# Designing a minibinder against a penicillin-binding C-terminal domain

A binding site made largely of β-strands poses an awkward chemical problem: backbone groups need well-aligned hydrogen-bond partners, while the side chains around them vary widely in size and charge. This site, on a penicillin-binding C-terminal domain-containing protein from a Candidatus Rokubacteria bacterium, combines arginines, a tryptophan and a run of small residues.

Target: MGTVSPLDRDRARARLAPERQPRPSRLTVTIEQAETLIRLRVNGARTPTRLYLYVDGDLADMWVDVEASYDASNGRLAPGRHAVTARAVDALGRWAGASTIVER

Starting 82-residue binder: NYLVDAKLEFIPEVVEELKDESEAIKFIVTVREKDANEPTTKRLTKKEAIKYIKKHSDAESQEVVIIDKNGEEDSFSFNRNQ

A model of the two together, with the target as the first chain:
């Protein structure tokens, strides 16, 4: 830890990738249904985080947050089975996603 | 902007959308079959991962961790039941 020579500094600079950092927690997305609410949560994210919800292939909503709720009541979703997909991207540019089938 | 087909083939389409800019070098694919006691995890190339995921489209769950050249991980999952 003593004096750093110019050569040592040059070697360190040459060996380090500009974007290498300690690995953060793995980015994950979860989807839960509670009655008419579809709840989304992003774990392991560096903020700001963008969160997108798709229902049956169509973008239904988006947020800048690690938590969100989507109210599927009142004509938003027809009765029956729906494919629900959430995708998130965090401040490090990492993507994660999850998909499930929800019954309305 | 990624547009994701939210139908039951979400994971294969995400993997196929990873073009040269992702530079993914490794795919860790975990599949739990219906009624299986344990999941199966494989480390695969992109082409192998797509084939394996599609082969197991009826699985109870699938997970893909995609690792790029810098060691960054993208994680995608499908669970038939929440």
């Amino acid at each position: 830890m003593g004096t750093v020579s110019p050569l040592d500094r040059d070697r360190a600079r040459a060996r380090l990738a500009p974007e290498r950092q300690p690995r953060p927690s793995r980015l994950t997305v979860t989807i839960e249904q509670a009655e008419t609410l579809i709840r989304l949560r992003v774990n392991g994210a560096r903020t700001p985080t963008r969160l997108y919800l798709y229902v049956d292939g169509d973008l239904a909503d988006m947020w800048v947050d690690v938590e969100a709720s989507y109210d599927a009541s009142n004509g938003r979703l027809a009765p029956g089975r729906h494919a629900v997909t959430a995708r998130a991207v965090d401040a490090l540019g990492r993507w994660a996603g999850a998909s499930t089938i929800v019954e309305r | 902007n990624y547009l994701v087909d939210a139908k039951l083939e979400f994971i294969p389409e995400v993997v196929e959308e990873l073009k040269d800019e992702s530079e993914a070098i490794k795919f860790i694919v975990t599949v739990r079959e219906k009624d299986a006691n344990e999941p199966t995890t494989k480390r695969l190339t992109k082409k192998e991962a797509i084939k394996y995921i599609k082969k197991h489209s009826d699985a109870e769950s699938q997970e893909v961790v995609i690792i790029d050249k810098n060691g960054e991980e993208d994680s995608f999952s499908f669970n038939r039941n929440q």

All structures and binding outcomes here were computed, and none was measured. Each mutant was built on the best design so far, the incumbent, and compared with it. Mutated residues are always the binder's, and the partners they touch are the target's.

## 1. Phenylalanine 78 to leucine

Phe78, in the binder's fourth strand, lay against Ser99, Thr100 and Ile101. The predicted outcome of leucine here was a large loss of binding. No reliable complex emerged, perhaps because this version of the binder depended on the ring's broad surface.

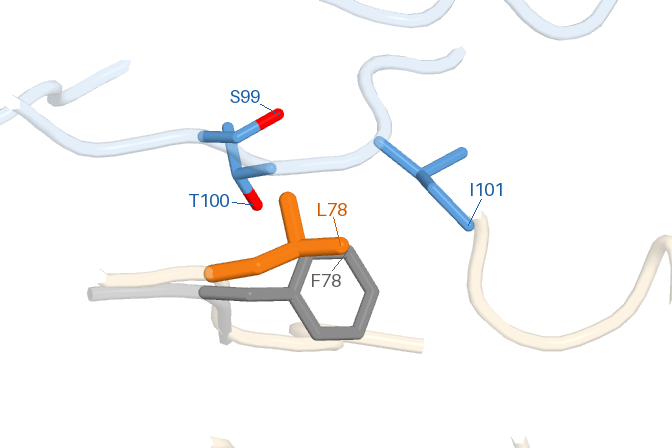
Phenylalanine 78 to leucine beside Ser99, Thr100 and Ile101, with the old side chain gray, the new one orange and target residues blue. Only one of the repeated predictions is pictured each time, with dashes for its possible hydrogen bonds; only those that persist from model to model count as bonds in the text.

## 2. Aspartate 74 to glutamine

Asp74, in the same strand, touched Trp95 and hydrogen-bonded to its backbone. With glutamine, predicted binding improved, and the mutation was kept.

Gln74 preserved those contacts and also reached Arg94. The binder shifted, its Glu72 forming a salt bridge with Arg94 and its Glu73 pairing backbones with Ser25. The longer, neutral amide probably allowed the strand to settle more fully.

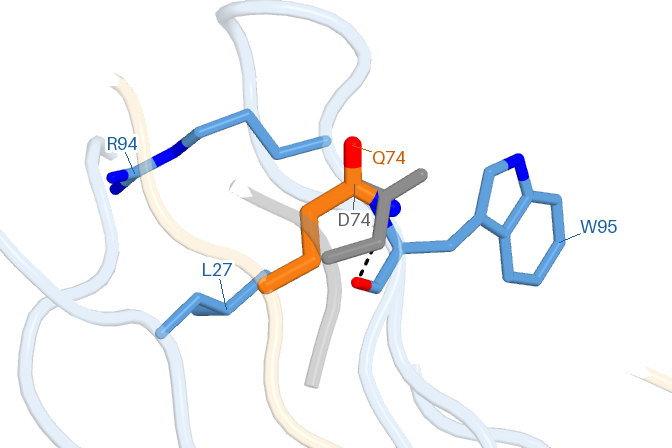
Aspartate 74 to glutamine, with Leu27, Arg94 and Trp95.

## 3. Glutamate 73 to tyrosine

Glu73 paired backbones with Ser25 and Leu27, and both packed and formed a salt bridge with Arg26. Were the binder to take on tyrosine, the expected result would be weaker binding.

Tyr73 retained only the packing, and the binder's Ser75 lost its backbone bond to Leu27. Apparently the ring could not replace a charge that helped align the strand.

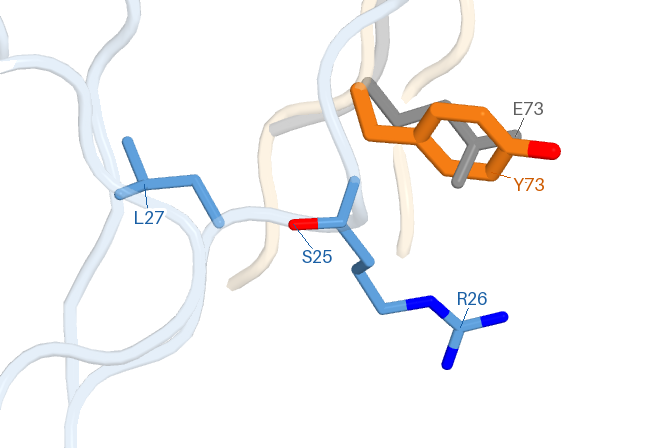
Glutamate 73 to tyrosine, with Ser25, Arg26 and Leu27.

## 4. Arginine 80 to valine

Consider valine in place of Arg80, a tail residue that only grazed Thr100 and Ile101. Predicted affinity was sharply lowered. The complex could not be modelled with confidence, which such faint contacts do not explain.

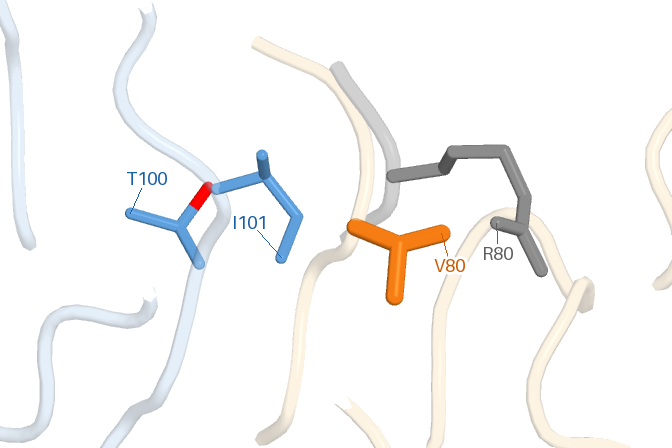
Arginine 80 to valine, with Thr100 and Ile101.

## 5. Glutamate 13 to aspartate

Glu13, in the second helix, had no consistent target partner. In the aspartate mutant, the modelled bond with the target was stronger, making it the incumbent.

Asp13 had no consistent partner either, but the binder's Glu72 now touched Pro24 and hydrogen-bonded to the Ser25 backbone. Any benefit of the shorter acid was presumably indirect.

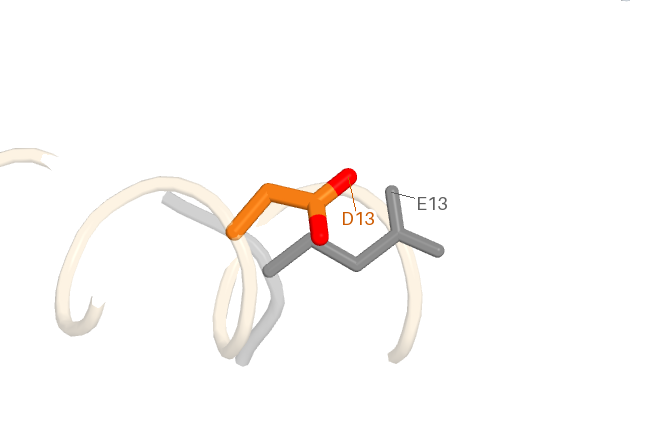
Glutamate 13 to aspartate, with no target residue close enough to draw.

## 6. Serine 75 to tryptophan

Ser75 touched Arg26 and paired backbones with Leu27 and Gly97, also bonding to the Leu27 backbone through its side chain. Tryptophan appeared to impair predicted binding severely. No dependable binding mode remained, probably because an indole could not fit between the two target strands.

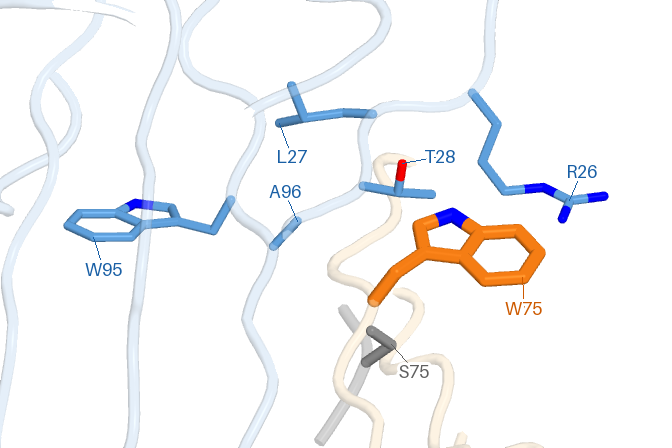
Serine 75 to tryptophan, with Arg26, Leu27, Thr28, Trp95 and Ala96.

## 7. Glutamate 72 to arginine

Glu72 touched Pro24, hydrogen-bonded to the Ser25 backbone and formed a salt bridge with Arg94. The computed outcome of reversing its charge was a loss of binding.

Arg72 merely rested against Arg94, and the binder's Glu73 lost its pairing with Ser25. Placing like charges together likely loosened this end of the strand.

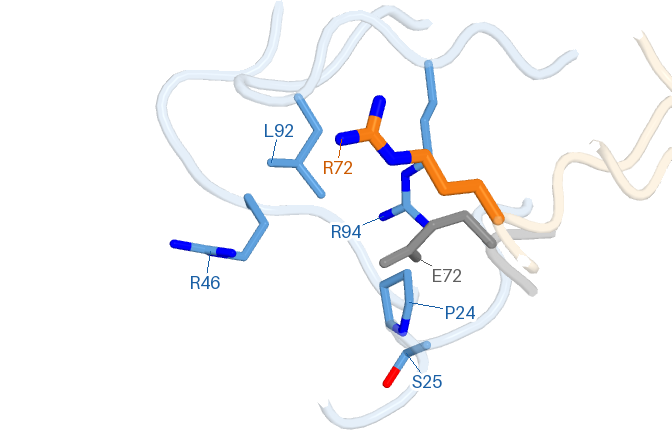
Glutamate 72 to arginine, with Pro24, Ser25, Arg46, Leu92 and Arg94.

## 8. Glutamine 74 to aspartate

Gln74 lay against Arg94 and Trp95 and bonded to the latter's backbone. With aspartate restored, now alongside the binder's Asp13, predicted binding weakened greatly.

Asp74 held only Trp95, and the binder's Glu72 lost Pro24, Ser25 and Arg94. New contacts from the binder's Tyr2 to Asp56 and Gly57 did not compensate. This supported the idea that glutamine helped position its neighbours.

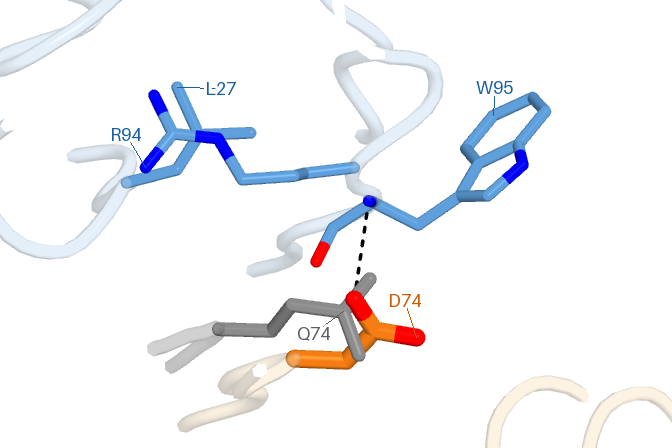
Glutamine 74 to aspartate, with Leu27, Arg94 and Trp95.

## 9. Asparagine 81 to valine

Asn81, in the tail, brushed Thr100 and Ile101. Were it replaced by valine, the predicted result would be essentially unchanged binding.

Val81 still skimmed Thr100, though the binder's Glu72 lost its bond to Ser25. The amide seemed to contribute little at this stage, and the incumbent stayed.

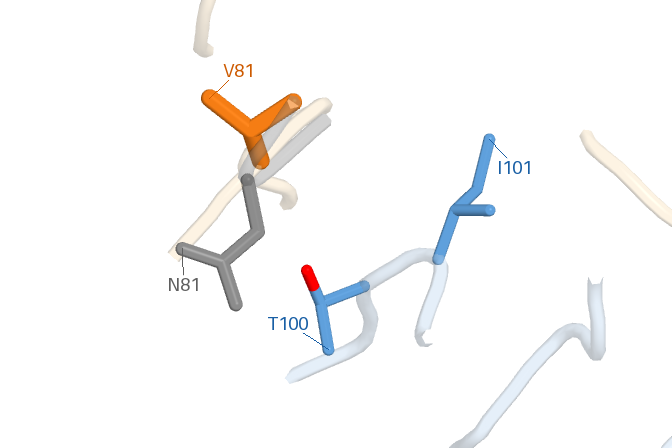
Asparagine 81 to valine, with Thr100 and Ile101.

## 10. Phenylalanine 76 to methionine

Consider methionine for Phe76, whose ring covered Trp95, Ala96 and Gly97. Expected affinity fell steeply, with no convincing complex. Small alanine and glycine residues leave a flat patch, which a rigid ring probably covered better than a flexible chain.

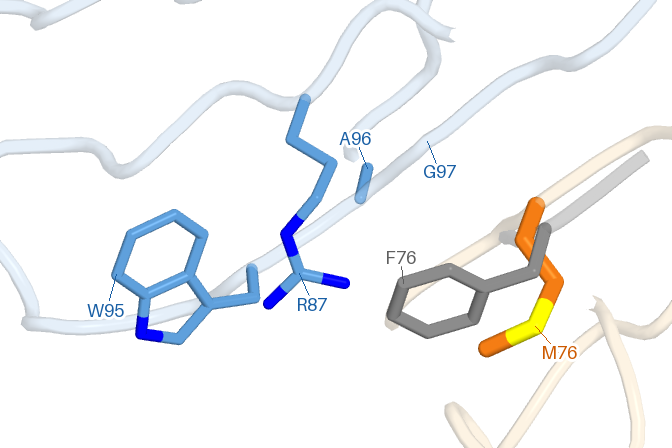
Phenylalanine 76 to methionine, with Arg87, Trp95, Ala96 and Gly97.

## 11. Glutamate 73 to asparagine

Glu73 still engaged Ser25, Arg26 and Leu27, and now also bonded to Arg94 through its backbone. In the asparagine mutant, the predicted bond with the target was far weaker, and placement became uncertain. Like tyrosine, asparagine lacked a negative charge for Arg26, and its shortness may have cost packing too.

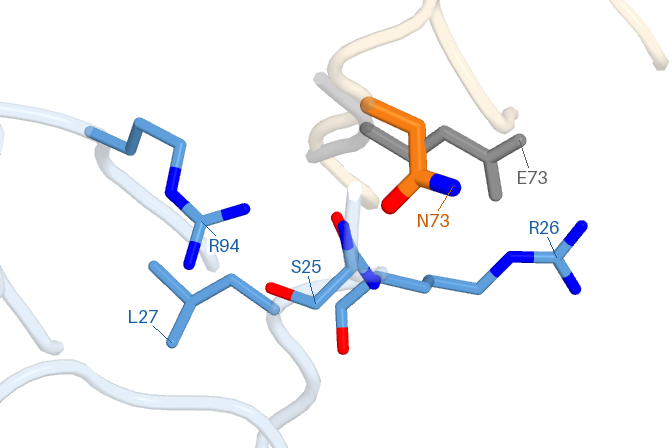
Glutamate 73 to asparagine, with Ser25, Arg26, Leu27 and Arg94.

## 12. Arginine 80 to isoleucine

Arg80 remained in marginal contact with Thr100 and Ile101. Isoleucine appeared to impair computed binding badly. As with valine, no trustworthy complex formed, and the contacts offered no explanation.

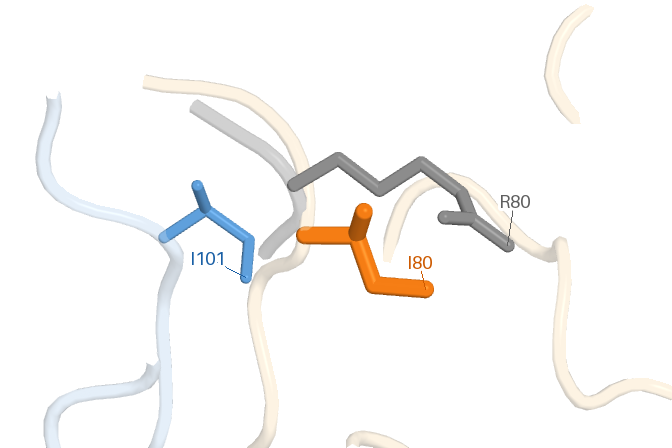
Arginine 80 to isoleucine, with Ile101.

## 13. Phenylalanine 76 to asparagine and serine 77 to tyrosine

Phe76 covered Trp95 through Gly97, while Ser77 paired backbones with Gly97 and Ser99. The predicted outcome of both mutations together was a large loss, without a credible binding mode. Removing the ring could have sufficed, given the methionine result, so tyrosine's effect remained unknown.

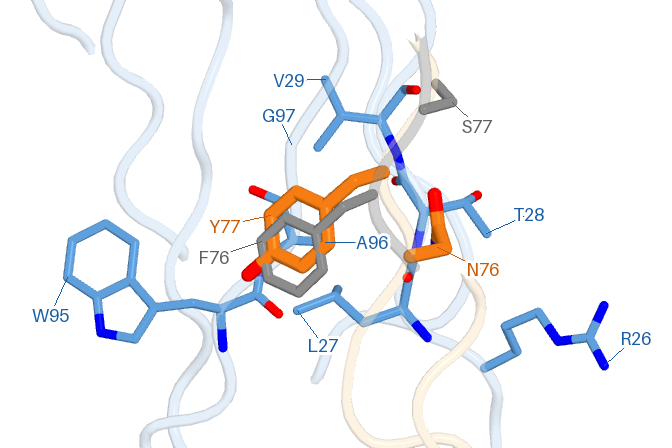
Phenylalanine 76 to asparagine and serine 77 to tyrosine, with Arg26 through Val29 and Trp95 through Gly97.

## 14. Phenylalanine 78 to leucine and asparagine 79 to threonine

Phe78 rested on Ser99 and Thr100, and Asn79 bonded to both through its backbone. With the two mutations, modelled binding improved, and both were carried forward.

Thr79 kept the backbone bonds, while Leu78 only grazed Ser99. The binder's Val4 gained Arg81, His82 and Ala83, its Phe10 left Thr85 and Gly97, and its Ser75 left Arg26.

Threonine's preference for strands may have helped while leucine permitted repacking. However, threonine was never tested alone, and leucine's earlier loss came before Gln74 and Asp13 were present, so neither mutation could be credited separately.

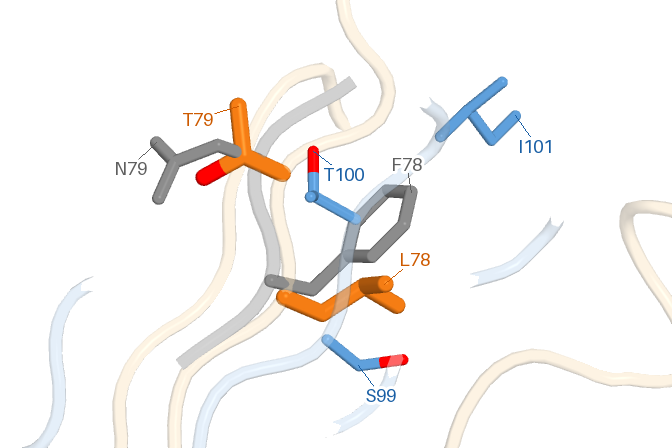
Phenylalanine 78 to leucine and asparagine 79 to threonine, with Ser99, Thr100 and Ile101.

## 15. Arginine 80 to leucine

Arg80 now only brushed Ile101. Were the binder to take on leucine, the expected result would be much weaker binding. Again no reliable complex emerged. Leucine lacks the β-branch of valine and isoleucine, so the shared problem may have been replacing a charged side chain with a greasy one.

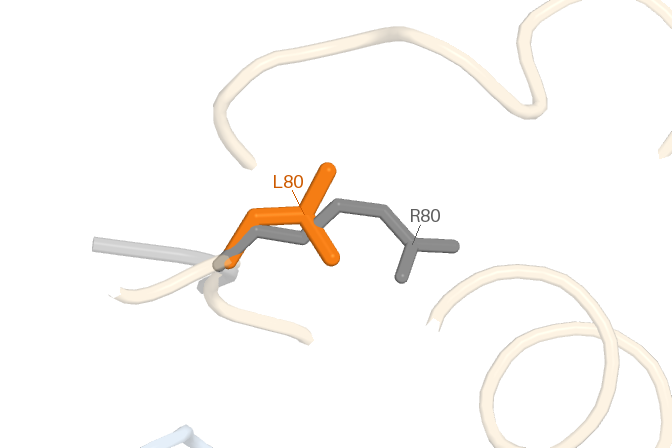
Arginine 80 to leucine, with no target residue close enough to draw.

## 16. Aspartate 5 to asparagine

Consider asparagine for Asp5, which sat in the first helix and lightly touched Arg81 and Ile101. Predicted affinity was lowered. Asn5 had no persistent partner, suggesting that the acid had supplied some attraction toward Arg81.

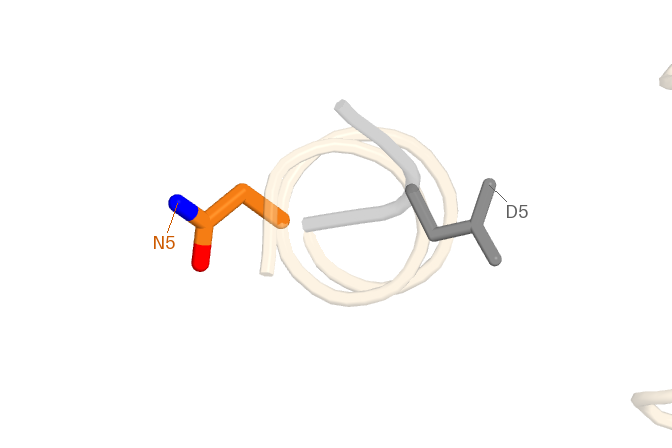
Aspartate 5 to asparagine, with no target residue close enough to draw.

## 17. Serine 75 to glutamate

Ser75 paired backbones with Leu27 and Gly97 and touched Thr28. In the glutamate mutant, the computed bond with the target was far weaker, and the binder found no dependable position. Together with tryptophan, this suggested too little room for a larger side chain.

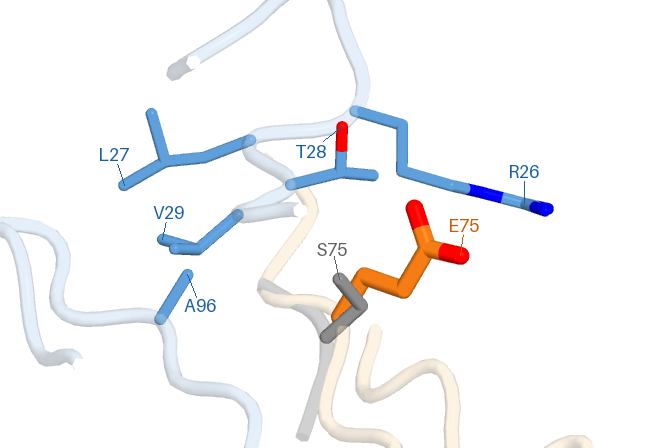
Serine 75 to glutamate, with Arg26 through Val29 and Ala96.

## 18. Glutamate 17 to alanine

Glu17, in the second helix, had formed a salt bridge with Arg87 in the starting design but no longer had a regular partner. Alanine appeared to impair predicted binding greatly.

Ala17 had none either, and the binder's Glu72 lost Pro24 and Ser25. Longer-range attraction to the target's arginines may have mattered, but direct contacts did not explain the drop.

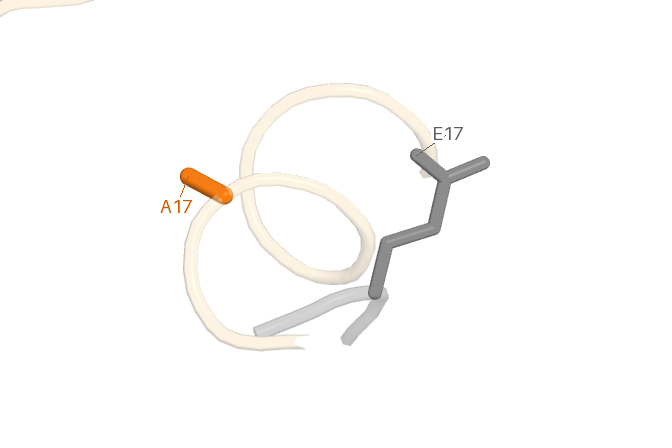
Glutamate 17 to alanine, with no target residue close enough to draw.

## 19. Glutamate 9 to glycine and glutamate 17 to alanine

Glu9, in a loop, touched Thr85, formed a salt bridge with Arg87 and bonded to Ser99 through its backbone. Glu17 had no lasting partner. The predicted outcome of replacing both was a large loss.

Neither new residue held the target, the binder shifted, and its Val4 left Arg81, His82 and Ala83. Losing the salt bridge plausibly hurt, but Ala17 alone had already been very costly, so glycine's share was unclear.

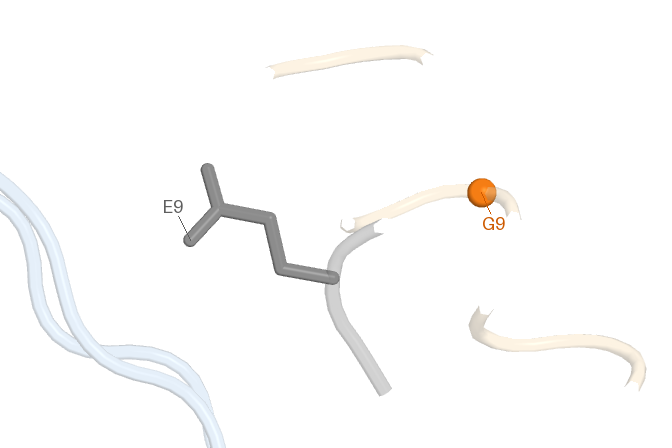
Glutamate 9 to glycine, with no target residue close enough to draw.

## What this target wants from a binder

The best design was mutant 14, carrying Asp13, Gln74, Leu78 and Thr79. Its predicted binding was far better than the starting design's, and its interface was modelled with confidence.

Final binder: NYLVDAKLEFIPDVVEELKDESEAIKFIVTVREKDANEPTTKRLTKKEAIKYIKKHSDAESQEVVIIDKNGEEQSFSLTRNQ

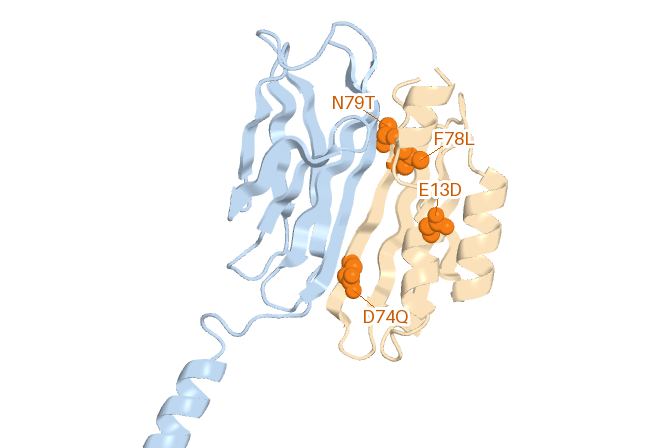
The final complex, with the target pale blue, the binder pale orange and side chains that differ from the start as orange spheres.

The predictions favored a binder strand, residues 72 to 79, pairing with the target's Ser25, Leu27, Gly97 and Ser99. Along it they favored glutamates at 72 and 73 for the target's Arg94 and Arg26, glutamine at 74 against Arg94 and Trp95, a small serine at 75, and an aromatic ring at 76 over Trp95 through Gly97. Leucine 78 and threonine 79 were supported only as a pair.

Beside the strand, the binder's Val4 and Leu8 supplied hydrophobic packing around the target's Ala83 and Ile101, and its Glu9 met Arg87, though none was tested alone. The models also preferred binder Asp5, Asp13, Glu17 and Arg80 despite little direct contact.

On these predictions, the changes to avoid were stripping or reversing the binder's negative charges at 5, 17, 72 and 73, shortening 74 to aspartate, enlarging 75, removing the ring at 76, and putting an aliphatic side chain at 80.